Designing a minibinder for a Micrococcus acetyltransferase

The target is a GNAT family acetyltransferase from Micrococcus, or possibly one domain of it: MRSSHLIFHTVPWDHPVAHALRLAQHRELERITPPDSRYDAGTDPSPTDDPRYVIAQQRTTLDAIGGGGFRRIDPATAELKRLYLMPMSRGSGVSAELLTAVEDAAREAGFTRLVTEAAVFQDAGRRLYLRAGFTEAPAFEPYVGAVESVCYAKDLPTVDR

The starting design is an 81-residue minibinder: MIKKPVKEIFKTKEEALEYAKEIAKKPNVVVVPLKKNGFLIINLKTGKILYYSKKEGEKYVIYEVKDDEEEVYEELLKEDE

Folding the sequences together gives this model.
Amino acid sequence: MRSSHLIFHTVPWDHPVAHALRLAQHRELERITPPDSRYDAGTDPSPTDDPRYVIAQQRTTLDAIGGGGFRRIDPATAELKRLYLMPMSRGSGVSAELLTAVEDAAREAGFTRLVTEAAVFQDAGRRLYLRAGFTEAPAFEPYVGAVESVCYAKDLPTVDR
Amino acid sequence: MIKKPVKEIFKTKEEALEYAKEIAKKPNVVVVPLKKNGFLIINLKTGKILYYSKKEGEKYVIYEVKDDEEEVYEELLKEDE
């Protein structure tokens, strides 16, 4: 599901543009987190988890408009983390295109399963995962016991060469 | 940090961006939009800033970051706030 309007780049987790996108995401999360929430989004992945990030770039402007990353949990499973689009770029299936690009990057890296987490209050993200074929799943670390997190999983079957 | 501008002054962000893309002549660049200063143009592979714009009055001025200069990414983001 590649759009003629978007280009996706897999880069190291610490790429400066990836950092800028994650900072924007963090600031938005702070604004939208309910005042009585104890939600904790967790920490950045360890370098030993071999994390990667996918930057979404608009083809015509060359703008970085969003991204999402993954890190290794075990040889077959990656965790999808930090899926984000700038507010002005949301809609018209762009979120689904980005999610597919992250899935494709994880599949290319050799993973056959993705897991992810969302805050209970992140309705749009949770609906996106469900529409993309994720199903609610038991919590994985560090979210075991995290009452304001919901975890999801999706199998990544091998695609034809 | 004191930078000498590329001597181009533009009325719009779009004009400045088109010029910067032309002088960068690189398929592997990415643009990071800024709230008030226009944009950064960054080498996608290295993450190094190649060009940035600043809004000066009603116009945009482009600055080049040269090979022997390093621009602190966080500092540029701070200046845009």

The site on the target has a helical face (Pro16, Val17, His19, Ala20, Leu23, Arg27) bordered by His15, a patch of strand residues (His9, Ile55, Gln57), and a loop from Thr61 to Ala64. The binder lays its second strand along that loop, backbone to backbone, while its third strand and second helix meet the helical face. All structures and binding effects here are computed, not measured in a laboratory. Each mutant is built on the best design so far, called the working design, and compared with it.

1. True or false: K21R/L34F/G47E is predicted to outperform the starting design. True, and it becomes the working design. Binder Lys21 rested on target Leu62, whereas Arg21 lies against Thr61 and forms a salt bridge with the negatively charged Asp63. Binder Glu47 reaches target His15 and Pro16, which glycine only grazed, while position 34 makes no lasting contact before or after. The new contacts plausibly help, but no single replacement can take the credit.

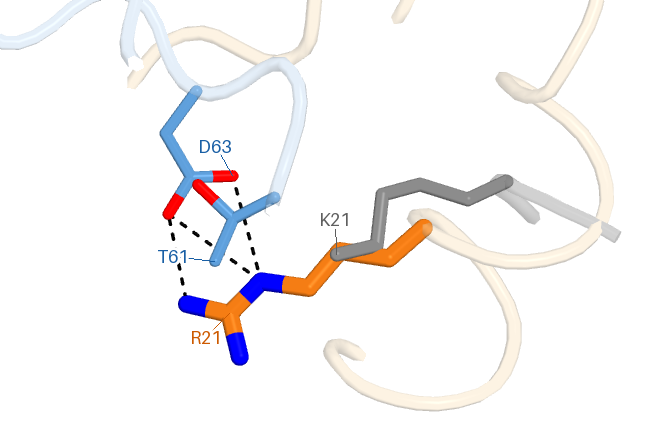
K21R beside target Thr61 and Asp63, with the old binder laid onto the new pose, the old side chain gray, the new one orange and target residues blue. Only one of the repeated predictions is pictured each time, with dashes for its possible hydrogen bonds; only those that persist from model to model count as bonds in the text.

2. Is P33L a predicted improvement or a regression in binding? A regression, so proline stays. Binder Pro33 touches target Met86 in the working design, while leucine meets Asp63 and Met88. Along the same binder strand, Val29 and Val31 lose their backbone hydrogen bonds to target Gln57 and Leu62, respectively. The larger side chain may nudge the strand out of alignment.

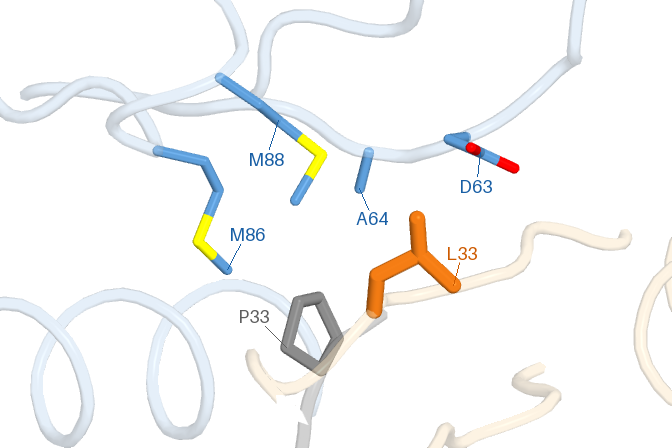
P33L with target Asp63, Ala64, Met86 and Met88.

3. Is V29L/V30R/L44I expected to bind more tightly than the working design? No, far less tightly. Before the change, binder Val29 hydrogen-bonds through its backbone to target Gln57, Val30 sits against Gln57 and Ala64, and Leu44 touches His9 while its backbone bonds to His15. The mutant cannot be placed reliably on the target. Arginine may be too long for the space, but any of the replacements could be responsible.

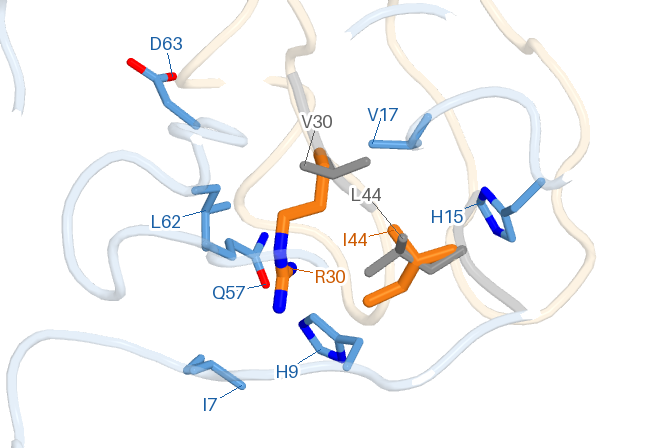
L44I and V30R, laid onto the earlier design's pose, near target His9, His15, Gln57 and Leu62.

4. True or false: I42Q/Y73F/E81H would beat the working design in predicted binding. False, it falls far short. Binder Ile42 covers target Pro16 and Val17, Tyr73 also leans on Pro16, and Glu81 has no stable partner at this stage. No dependable complex emerges for the mutant. Polar glutamine seems a poor match for that nonpolar patch, though its effect is not isolated.

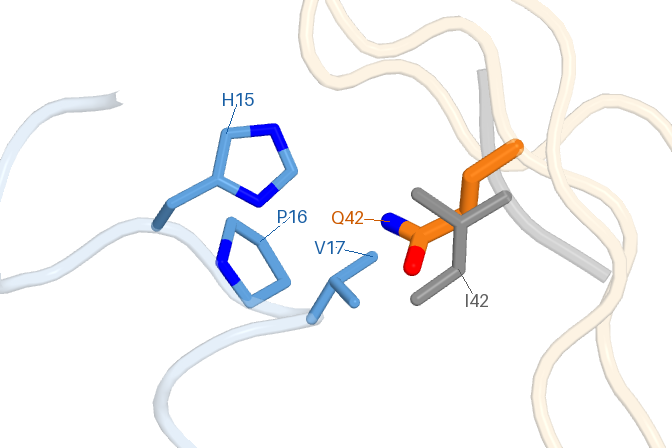
I42Q with target His15, Pro16 and Val17.

5. In modelled binding, is V31Y/L44H a step forward or back? A large step back. Binder Val31 pairs its backbone with those of target Leu62 and Ala64, and Leu44 engages target His9 and His15. With aromatic rings at both positions, the binding arrangement becomes uncertain. Either tyrosine's bulk or histidine's polarity might disturb the fit.

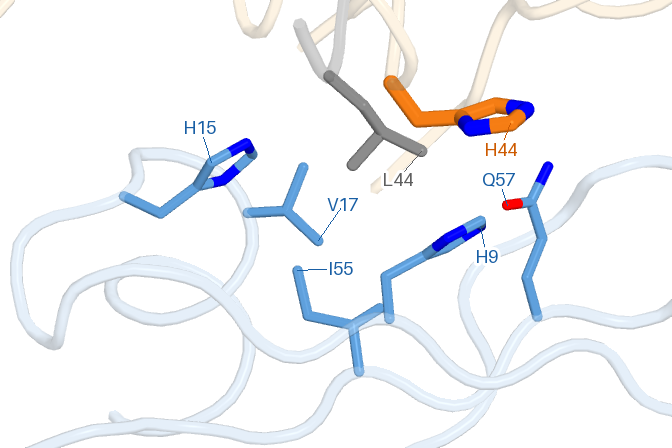
L44H among target His9, His15, Val17, Ile55 and Gln57.

6. Does L40F/E79Y bind more tightly in the prediction? Yes, and both replacements are carried forward. Binder Leu40 had no lasting contact, and Phe40 just brushes target Ala20. Binder position 79 trades its contact with target Leu23 for a glancing one with Arg27. Meanwhile, binder Phe34 settles onto target Ala20 and Val31 onto Leu62, although Val30 leaves Gln57. The benefit may therefore come from better seating of other residues.

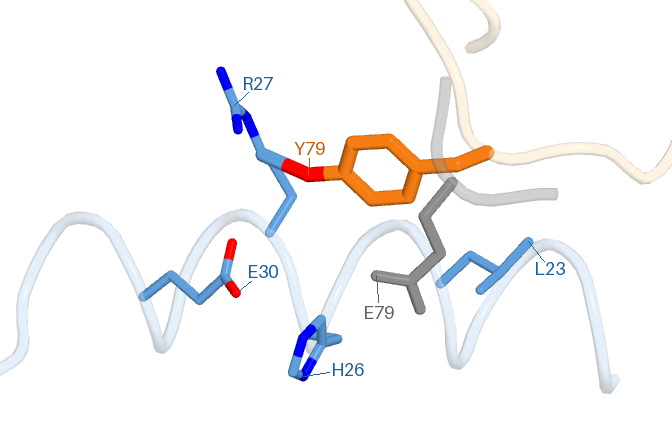
E79Y with target Leu23, His26, Arg27 and Glu30.

7. True or false: F34Q/L44A is expected to outperform the working design. False, it underperforms by a wide margin. By now binder Phe34 lies across target Ala20, Leu21, Ala24 and Met86, and Leu44 fits against target His9, Val11 and His15. The mutant has no trustworthy placement. Both replacements remove hydrophobic surface, a likely cause of the loss.

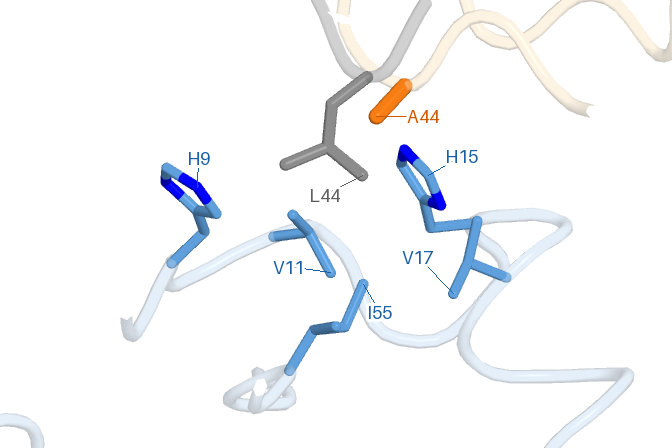
L44A among target His9, Val11, His15, Val17 and Ile55.

8. Is L44G alone an improvement or a regression in computed binding? A large regression. Glycine has no side chain to fill the space binder Leu44 occupies beside target His9, Val11 and His15, and no convincing complex is found. Its backbone could in principle still bond to His15, so the lost packing, or a floppier binder loop, is the likelier explanation.

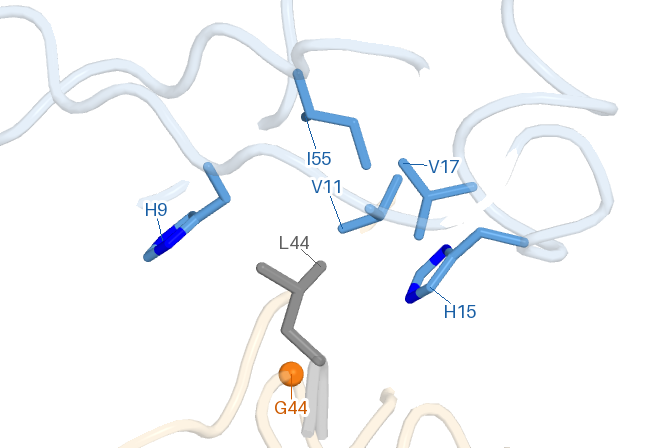
L44G among target His9, Val11, His15, Val17 and Ile55.

9. Is E47L predicted to hold the target more tightly? No, much less tightly. Binder Glu47 lies against target His15 and Pro16, but with leucine the binder's position becomes unclear. A side chain of similar size is apparently not enough. This loop position may need glutamate's polarity or its slimmer, more flexible stem.

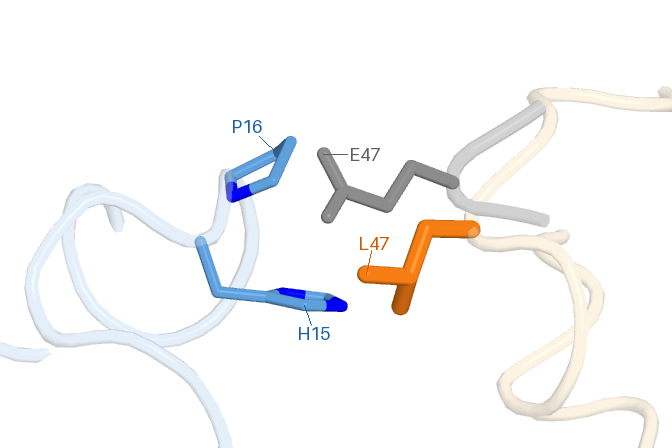
E47L, laid onto the earlier design's pose, beside target His15 and Pro16.

10. True or false: Y79W would surpass the working design in modelled binding. True, and tryptophan is kept. Binder Tyr79 only skimmed target Arg27, and Trp79 has no consistent contact with the target, so the contacts do not explain the gain.

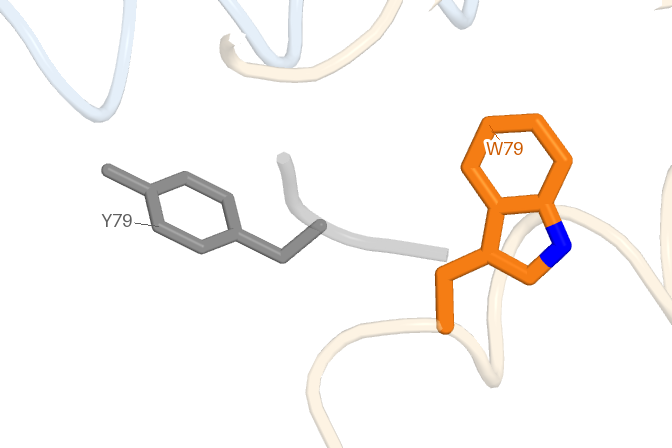
Y79W, with the old binder laid onto the new pose and no target residue close enough to draw.

11. Does K35G improve predicted binding or set it back? It sets it far back. Binder Lys35 sits near target Arg27, positive charge beside positive charge, and glycine removes that pairing without adding a contact. That might be expected to help, so the contacts leave the result unexplained. Perhaps glycine loosens the binder loop next to Phe34.

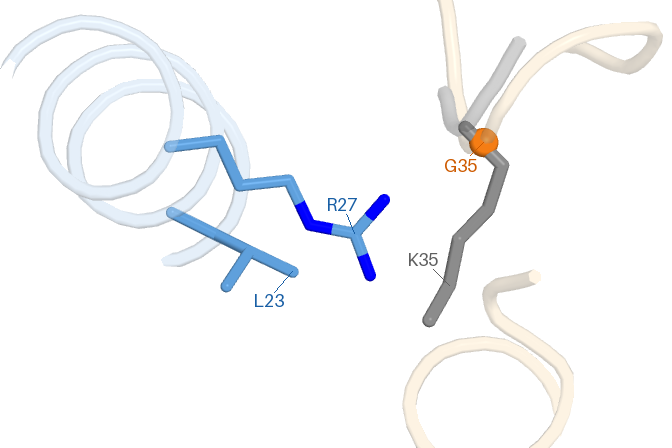
K35G with target Leu23 and Arg27.

12. Is A20G computed to bind more tightly than the working design? Yes, and it is retained. The binder's own position 20, in its first helix, makes no stable target contact as either alanine or glycine. Neighbouring Arg21 even loses a hydrogen bond to the backbone of target Thr61, so the interface offers no clear reason for the improvement.

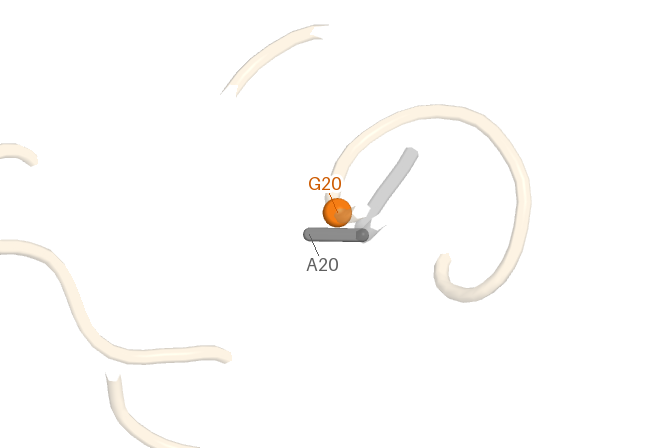
A20G in the binder, with no target residue near enough to show.

13. True or false: A24R/V32W/Y73F is predicted to outdo the working design. False, it does far worse. Binder Ala24 grazes target Leu62, and Val32 rests on Val17. Binder Tyr73 now lies along target Pro16, His19 and Ala20, hydrogen-bonding to His19 and the Ala20 backbone. The mutant finds no reliable fit. Crowding by arginine or tryptophan could explain that, as could the loss of tyrosine's hydroxyl.

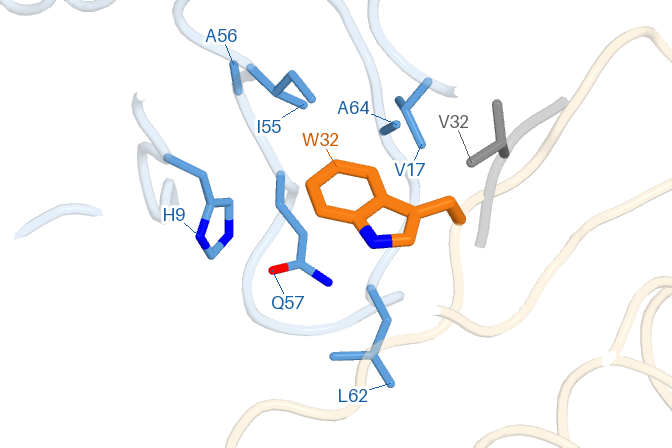
V32W near target His9, Val17, Ile55, Gln57, Leu62 and Ala64.

14. In expected binding, is E47A an improvement or a regression? A regression. Alanine scarcely reaches target His15 and Pro16, where glutamate sat snugly. Binder Leu44 also loses contact with target Val17, while Val31 picks up target Asp63. Taken with E47L, this suggests that position 47 benefits from both reach and polarity.

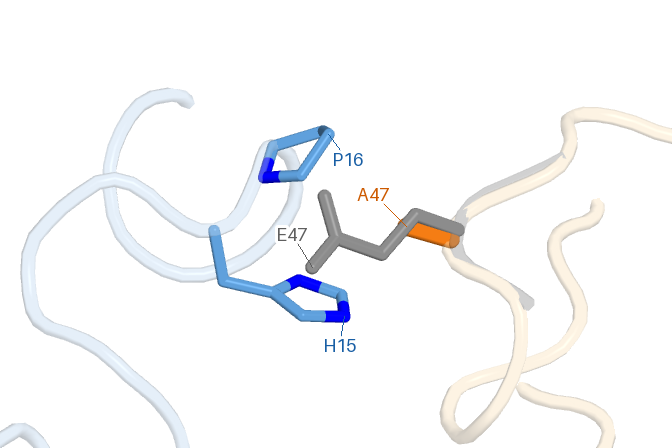
E47A beside target His15 and Pro16.

15. Does the modelled A24V/F40H mutant bind more tightly? No, far less tightly. Binder Phe40 by now rests on target Ala20, a contact histidine fails to keep, and Val24 loses alanine's light touch on target Leu62. Binder Leu44 and Tyr73 also slip off target Val17 and Pro16, despite new contacts for binder Arg21, Val30 and Val31. A more polar ring may suit this nonpolar spot poorly, but the two replacements cannot be separated.

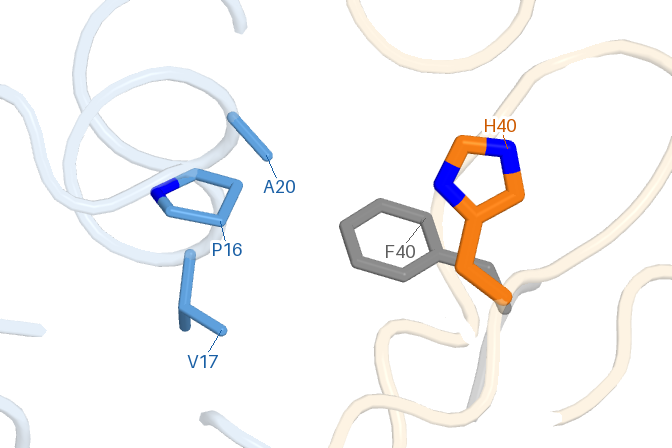
F40H with target Pro16, Val17 and Ala20.

16. True or false: V30K/V31I would outperform the working design in computed binding. False, it trails badly. Binder Val30 sits on target Ala64, and Val31 touches Leu62 while pairing backbones with Leu62 and Ala64. The mutant's placement is unresolved. As with V30R, a long, charged side chain may be unwelcome here, though neither replacement is tried alone.

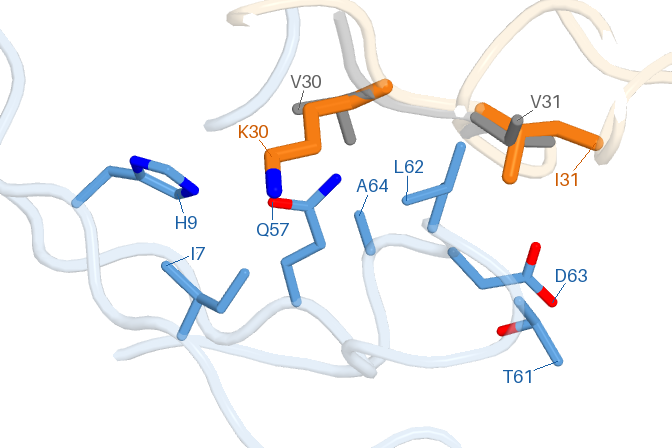
V31I and V30K, laid onto the earlier design's pose, near target Gln57, Leu62, Asp63 and Ala64.

The best design overall is mutant 12, which carries A20G/K21R/L34F/L40F/G47E/E79W. Its interface is modelled with confidence, and it is predicted to bind far better than the start: MIKKPVKEIFKTKEEALEYGREIAKKPNVVVVPFKKNGFFIINLKTEKILYYSKKEGEKYVIYEVKDDEEEVYEELLKWDE

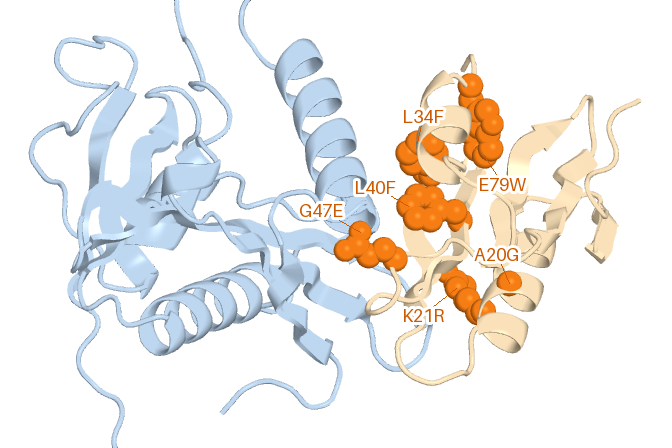
The final complex, with the target pale blue, the binder pale orange and side chains that differ from the start as orange spheres.

The predictions favor a binder whose second strand stays aligned with the target, with backbone hydrogen bonds from Val29 to target Gln57 and from Val31 to target Leu62 and Ala64. The best design keeps compact valines at positions 29 to 32 and proline at 33, with Arg21 pairing with target Asp63.

Around the target's helix, they favor hydrophobic binder side chains: Phe34 and Phe40 on Ala20, Ile42 on Pro16 and Val17, and Leu44 against His9 and Val17. Polar groups complete the surface, with binder Glu47 beside target His15 and Pro16, and Tyr73 hydrogen-bonded to His19 and the Ala20 backbone. Single replacements support binder Pro33, Leu44 and Glu47, as well as Gly20, Lys35 and Trp79, whose value the contacts do not explain. Evidence for the other positions comes from combined replacements.

The predictions argue against glycine at binder positions 35 and 44, leucine at 33, and leucine or alanine at 47. More tentatively, they also disfavor bulky or charged side chains in the run of valines, and polar ones at 34, 40 and 42.